# A nanobody against the helical face of DarP

The nanobody covers a mostly helical surface of DarP, a ribosome maturation protein from Gammaproteobacteria, where exposed prolines and hydrophobic side chains lie among charged residues. All structures and binding effects reported here are predictions of a structural model, plausible but not verified by measurement.

Target sequence: MGQHHPEGGEEDEERVYAVRPNKSALKREMVALQKLADRLLTFSEKRLEPLGLSEKTTQALAEGRRIKALDARRRQQRFLAKLLSKEDLEPVDRFLDAIDGKHAATNRLFHELEVWRDRLIDEGDEALEELLEEQPEADRQQLRQLIRAAKKEREQEKPPAAARKLFKHLRALYSV

Starting binder: EVQLVESGGGLVQAGGSLRLSCVASGITVETNIMAWYRQPPGNERDWVATIVGSFTLYADSVKGRFTVSRDNAKNTLYLQMNSLEPEDTATYYCWDVANEIWGQGTLVTVSS

Here is the predicted structure of the unmutated complex.
């Protein structure tokens, strides 16, 4: 298992030479690690267990999850950043990438289903036939009923109960 | 639908070896972060090993004795267990870490 300490890059070498340019670069590395600590604090200990973090880091995360006072939380975040700087973070980075990719893919699919819902309501049978080509096992009769109800709701400016049911049905069809 | 199916458990004498398999469907073991856990009788599930990309991680209790690997063509995760001890007796589960999906488990019993 390789050990890599994140390096502060040539980040934003502002006019801090009076404070030392290396100090500014180190501050940026620590800020990135503090953001990582913030992110990890949102996960339960069980979710993070397979990532192989040290016991010291795991205990610091558990303590940090209990801290509510802002100043104490900032101090814990800085302590966590120091601990994280000594960890092999590749598994953590891969885990967060997978989580972020899963969320992005889910959001894209939700958007596509919203477009399908609106197309079904606006275009009726034409859109329904296209949907059935992609989802041959879908219940045409049930979908048509939901579409008609949703169309009527929109025309009458009623609350969109049928549109919500149609969306829920689409989510089930695409396993979302 | 994502499904993970473990197999290869059984009864083995201390010092022996077993290889467990976890066949996946609905996900790709090559790209996912996958782990093995075990649940000793009457206890909670304990982390055993993780594989992601080319990286492998092991709990201290199994380092040097267990090896996690995969066969991407078969979409299968493996756990090679050597130098087994009675303390390794447990039901072993594979786990998709990001999707939070468990397999059914396969029982390993190590006799003295």

Numbering runs sequentially along each chain and follows no antibody scheme. Each step mutates the parent, meaning the best binder up to that point, and every mutation is in the binder.

Initially, the binder's Trp47, Thr50 and Val97 gather around target Pro50. Its Ile33 lies against target Phe95, Val52 against Arg94, Phe55 against Glu90, and Leu57 against Leu51 and Pro91. In CDR3, Glu100 forms a salt bridge with target Arg47.

## CDR2 and the CDR1 flank

The Thr50Ser variant is set against the starting design, and its predicted binding is far inferior. Thr50, in CDR2, hydrogen bonds to the backbone of target Pro50, whereas the serine variant has no reliable placement on the target. Serine retains the hydroxyl, so the missing methyl group may be needed to fill space or orient that bond.

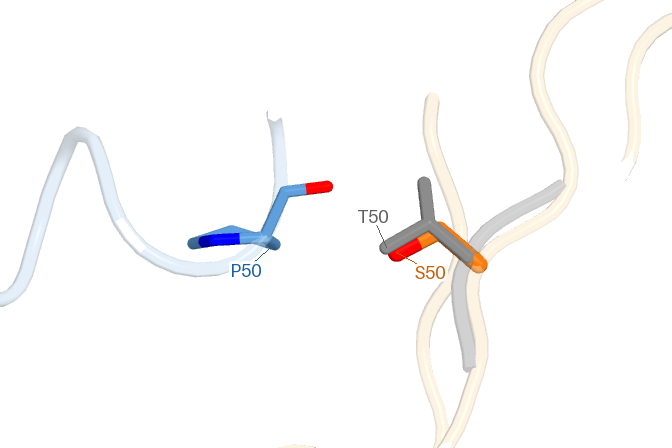
Thr50Ser laid onto the parent's pose near target Pro50, with the old side chain gray, the new one orange and target residues blue. Here and below, any dashes link polar atoms that lie close in one sampled model; the text counts only contacts that most of the models share.

For predicted binding, Thr28Asn with Thr31Leu is beneficial. Neither CDR1 threonine has a stable contact. In a shifted pose, Asn28 makes a backbone hydrogen bond to target Asn107 and rests on Phe110, while Leu31 meets target Thr106. The binder's Ile27, Asn32 and Asn75 also reach this patch. The broader interface may explain the gain, though neither mutation is isolated. Both are carried forward.

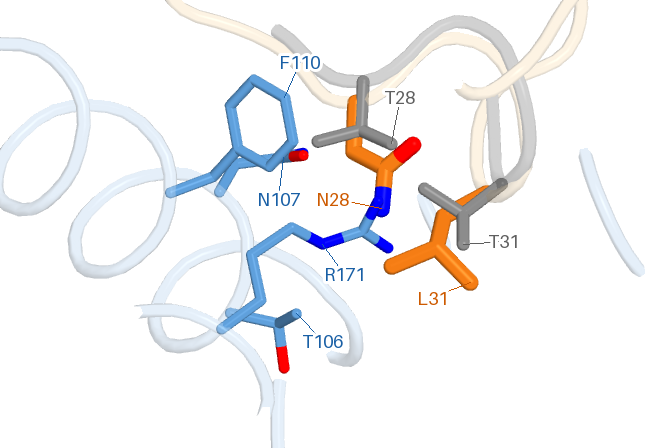
Thr28Asn and Thr31Leu with target Thr106, Asn107, Phe110 and Arg171.

Here Phe55Trp keeps modelled binding about steady. Phe55, in CDR2, lies against target Asp88 and Glu90. Tryptophan hydrogen bonds to Asp88 and touches Pro91, but the binder's Leu57 leaves target Leu51 and Pro91 for Gly52. The gains and losses may cancel, and the parent is kept.

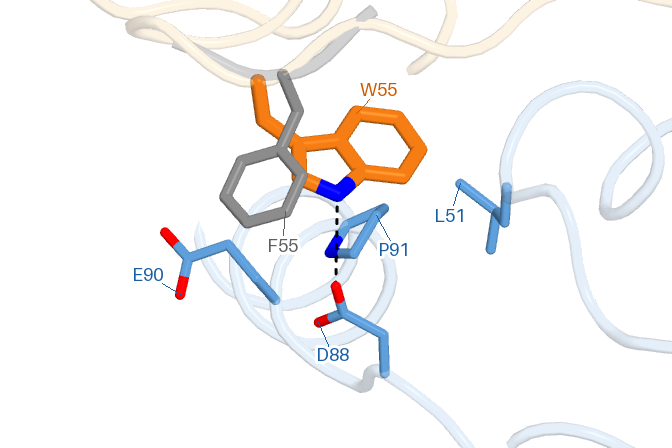
Phe55Trp with target Leu51, Asp88, Glu90 and Pro91.

Against the target, Glu30Gln with Phe55Arg makes for a better predicted binder. Glu30, in CDR1, only grazes target Arg94 and Arg171, and glutamine holds no contact. Arg55 preserves the packing on target Asp88 and Glu90 and adds salt bridges to both. The pose moves, bringing the binder's Ile33 onto target Arg94 while Ile27 and Asn28 lose their recent contacts. Charge pairing is a plausible source of the gain, although Gln30 may contribute. This variant becomes the parent.

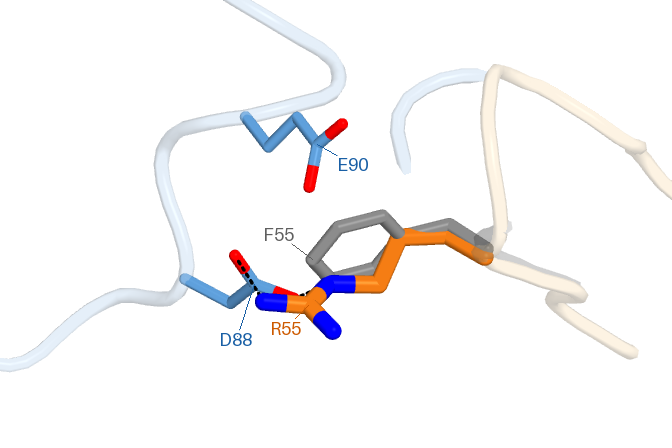
Phe55Arg with target Asp88 and Glu90.

## The surface around target Arg47 and Phe95

Compared with the new parent, the Ala35Glu and Glu100Asp variant is predicted to bind far more weakly. Ala35, in CDR1, sits at the edge of target Pro50, and Glu100 pairs with target Arg47. The variant yields no dependable pose. Glu35 could force a charge into a tight space near target Glu49, or the shorter Asp100 could fall short of the arginine.

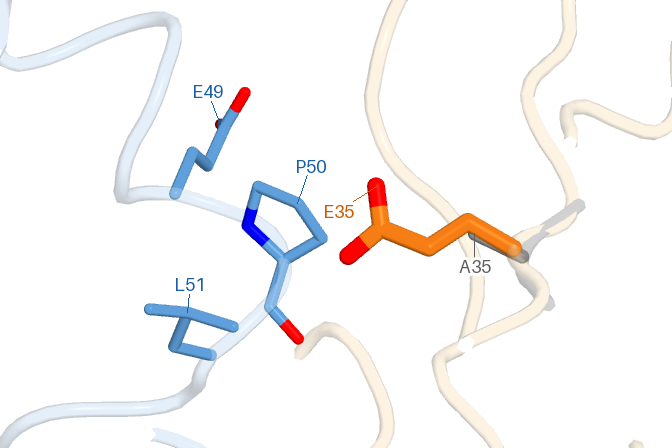
Ala35Glu on the parent's pose, with target Glu49, Pro50 and Leu51.

For modelled binding, Ile33Leu with Ser54Gly is very harmful. Ile33, in CDR1, touches target Arg94 and Phe95, while leucine keeps only Phe95. Position 54 in CDR2 skims target Glu90 with either residue, and the binder's Arg45 gains a backbone hydrogen bond to target Lys46. These modest differences hardly explain so large a drop; altered side-chain shape or a looser CDR2 may be involved.

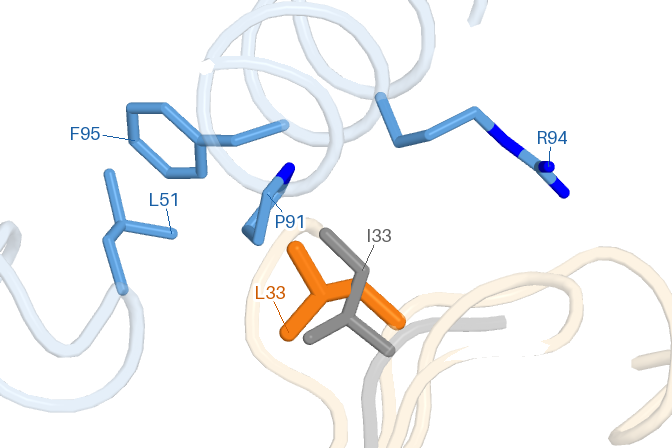
Ile33Leu with target Leu51, Pro91, Arg94 and Phe95.

Here Gly53Val with Glu100Leu sharply lowers predicted binding. In CDR2, valine turns the glycine's glancing approach into packing on target Arg94. Leu100 still lies along target Arg47 but cannot form the salt bridge. New contacts from binder Arg45 to target Lys46, and between the Ala98 residues of the two chains, do not compensate. The lost charge is a likely cost, though valine may also strain the loop.

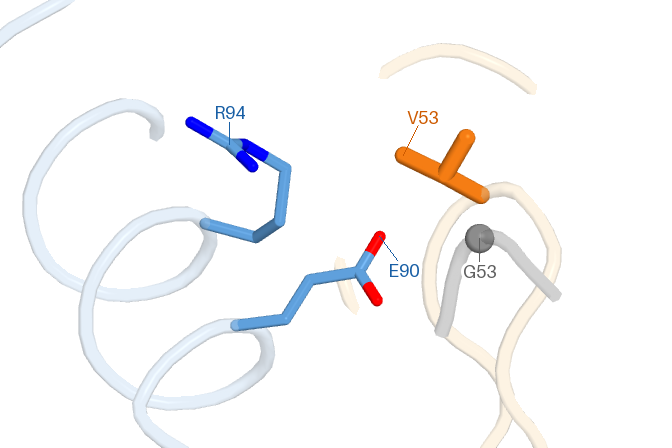
Gly53Val with target Glu90 and Arg94.

## Along CDR2

Val52Ser with Arg55Gln makes for a worse binder in the model. Val52 rests on target Pro91 and Arg94; serine keeps Pro91 and hydrogen bonds to Glu90 as the pose shifts. Gln55 touches target Pro91 and hydrogen bonds to Asp88, but the salt bridges are gone. Neutral hydrogen bonds appear to be a poor exchange for the charge pairing and nonpolar packing given up together.

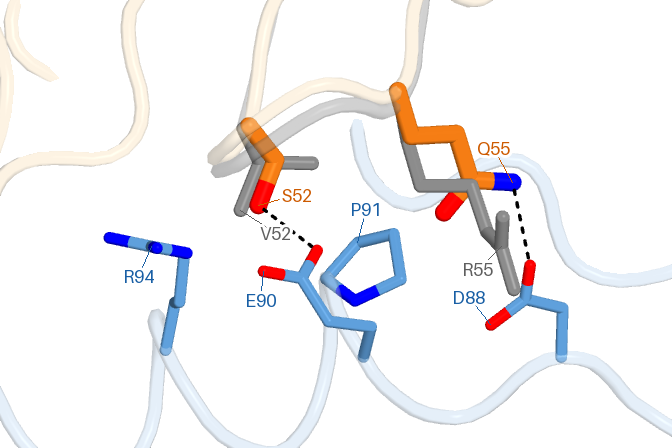
Val52Ser and Arg55Gln with target Asp88, Glu90, Pro91 and Arg94.

Set against the parent, the Thr50Asn and Ser54Thr variant shows far inferior predicted binding. Like threonine, Asn50 lies against target Pro50 and hydrogen bonds to its backbone, while Thr54 loses the faint contact with target Glu90. The binder shifts, however: Arg55 loses its salt bridge to target Glu90, and Leu57 comes off Pro91. Keeping the hydrogen bond at position 50 seems insufficient when the rest of CDR2 is displaced, and either mutation could be responsible.

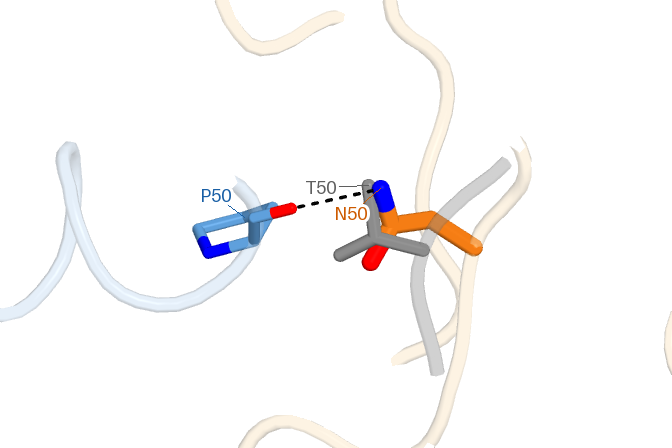
Thr50Asn with target Pro50.

For predicted binding, Thr56Leu is essentially inconsequential. Neither side chain at this CDR2 position makes lasting contact with the target, so the added hydrophobic surface presumably has nothing to cover. Thr56 stays.

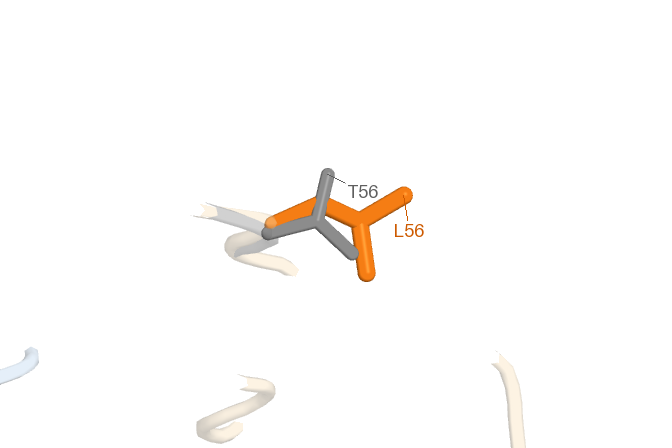
Thr56Leu, with no target residue close enough to draw.

## The CDR1 and CDR3 contacts

Here Ile33Met with Glu100Arg greatly lowers computed binding. In the parent, Ile33 lies on target Arg94 and Phe95 and Glu100 pairs with target Arg47, but the variant cannot be placed with confidence. Arg100 would bring a positive charge toward target Arg47 and Lys102, making repulsion a reasonable explanation. The flexible methionine may also fit less well than isoleucine.

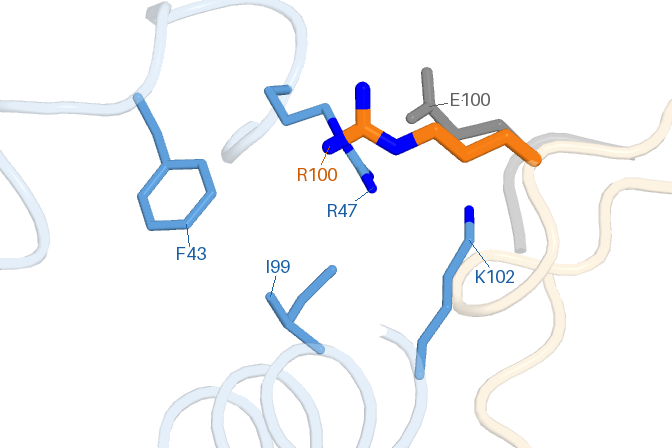
Glu100Arg on the parent's pose, with target Phe43, Arg47, Ile99 and Lys102.

Arg55Lys with Val97Ala makes for a worse predicted binder. Lysine keeps the salt bridge to target Asp88 but not to Glu90, perhaps because its compact amine spans less than arginine's guanidinium. In CDR3, alanine retains target Phe95 but loses valine's packing on Pro50 and its backbone hydrogen bond to Arg47. The pose shifts and the binder's Trp95 reaches target Pro50, without making up the deficit. Either mutation may account for the decline.

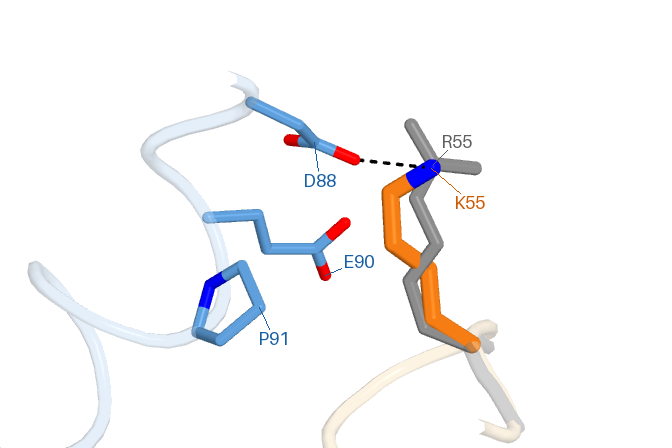
Arg55Lys with target Asp88, Glu90 and Pro91.

The Asn32Ser variant is compared with the parent, and its modelled binding is superior. By this step, Asn32 in CDR1 no longer holds a contact with the target, and serine makes none either. The contacts do not explain the gain, which might arise indirectly through loop conformation. Ser32 is carried forward.

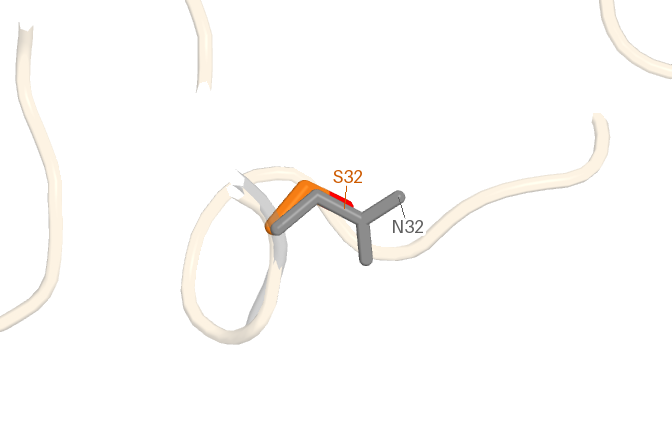
Asn32Ser, with no target residue near enough to be shown.

For expected binding, Leu31Ala with Thr50Ile is severely harmful. Leu31 has no persistent contact in the current parent, whereas Thr50 both touches target Pro50 and hydrogen bonds to its backbone. No convincing pose emerges for the variant. Isoleucine keeps threonine's branching but is larger and lacks the hydroxyl. Together with the serine and asparagine variants, this suggests that position 50 needs both shape and polarity, although Ala31 may share the blame.

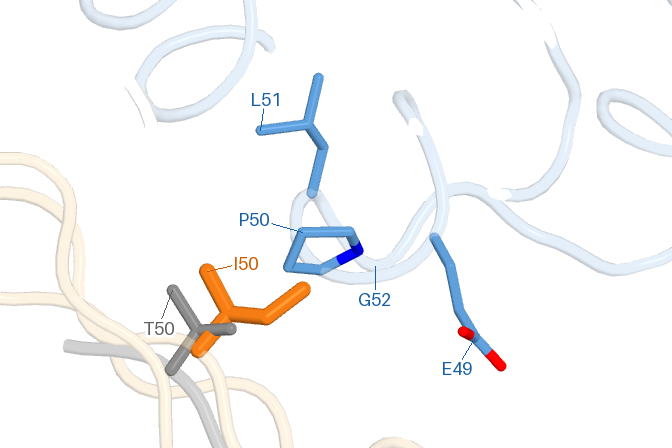
Thr50Ile on the parent's pose, with target Glu49, Pro50, Leu51 and Gly52.

## Side chains facing the target helices

Here Leu57Ile with Glu100Trp markedly lowers predicted binding. Leu57, in CDR2, rests on target Leu51 and Pro91, while isoleucine touches Gly52 instead. Trp100 lies against target Arg47 without a salt bridge, and the shifted pose breaks the backbone hydrogen bond from binder Val97 to that arginine. The weakened hold on Arg47 probably matters, but the two mutations are not separated.

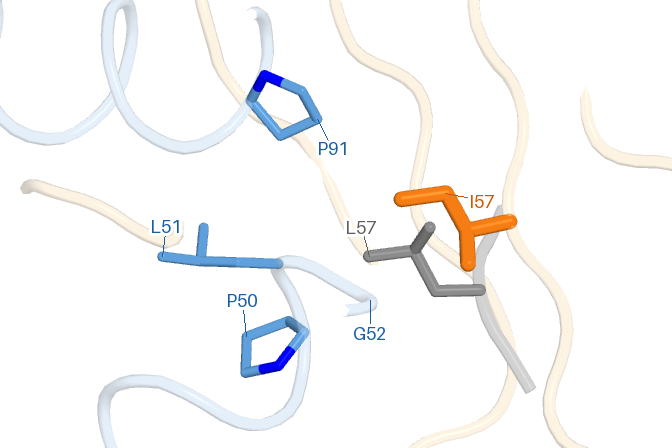
Leu57Ile with target Pro50, Leu51, Gly52 and Pro91.

Gly53Tyr with Val97Trp makes for a far worse binder in the model. Gly53 lies just within reach of target Glu90 and Arg94, and Val97 fits against target Pro50 and Phe95 while its backbone bonds to Arg47. With both aromatic residues present, the binder finds no well-defined position. Crowding at either site is a plausible cause.

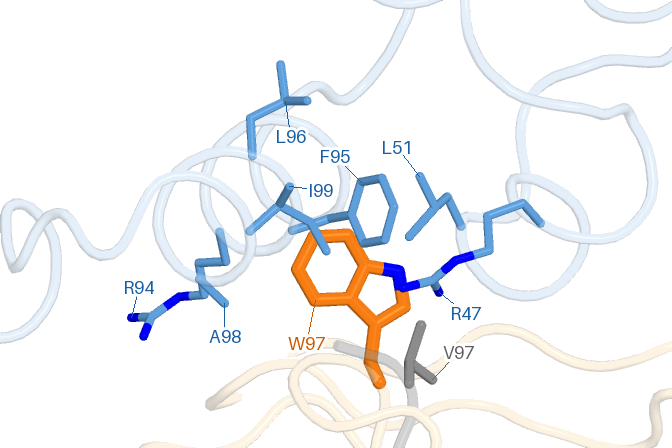
Val97Trp on the parent's pose, with target Arg47, Leu51, Arg94, Phe95 and Ile99.

Measured against the parent only in the model, the Asn28His and Val52Trp variant binds far less well. Asn28 now touches target Ser175 at the periphery, and Val52 sits against target Pro91 and Arg94. The variant has no trustworthy pose. An indole may be too large for the space valine occupies, though an effect of His28 cannot be excluded.

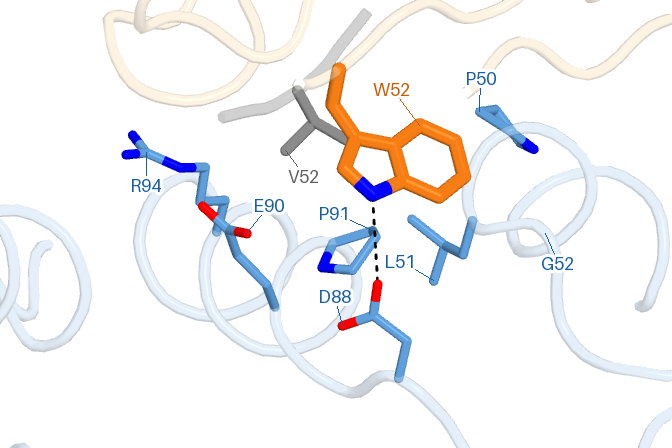
Val52Trp with target Pro50, Leu51, Asp88, Glu90, Pro91 and Arg94.

## The interface as a whole

The best design carries Thr28Asn, Glu30Gln, Thr31Leu, Asn32Ser and Phe55Arg. It is predicted to bind far better than the starting nanobody, with moderate confidence in the modelled interface.

Best binder: EVQLVESGGGLVQAGGSLRLSCVASGINVQLSIMAWYRQPPGNERDWVATIVGSRTLYADSVKGRFTVSRDNAKNTLYLQMNSLEPEDTATYYCWDVANEIWGQGTLVTVSS

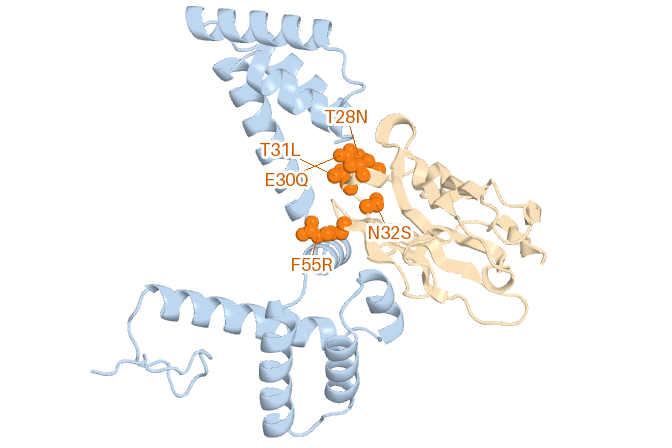
The whole complex, with the target pale blue, the binder pale orange and side chains that differ from the start as orange spheres.

The predictions favor a closely fitted nonpolar center with complementary charges on either side. The binder's Thr50 supplies a hydroxyl and a small branched shape at target Pro50, supported by framework Trp47. Aliphatic binder residues cover the rest: Ile33 on target Phe95, Val52 on Pro91 and Arg94, Leu57 on Leu51 and Pro91, and Val97 on Pro50 and Phe95.

On one side, the model favors arginine at binder position 55, pairing with target Asp88 and Glu90. On the other, it favors glutamate at position 100 opposite target Arg47, which also bonds to the backbone of binder Val97 and Ala98. Binder position 56 tolerates leucine, and CDR1 positions 28 to 32 offer room for change, although most of their contacts do not persist.

The predictions argue against replacing the binder's Thr50 or Glu100, adding bulk at positions 52, 53 or 97, placing a charge at 35, or reshaping the aliphatic center. Only the Thr50 preference rests on a single mutation, so the other cautions, drawn from paired changes, are less certain.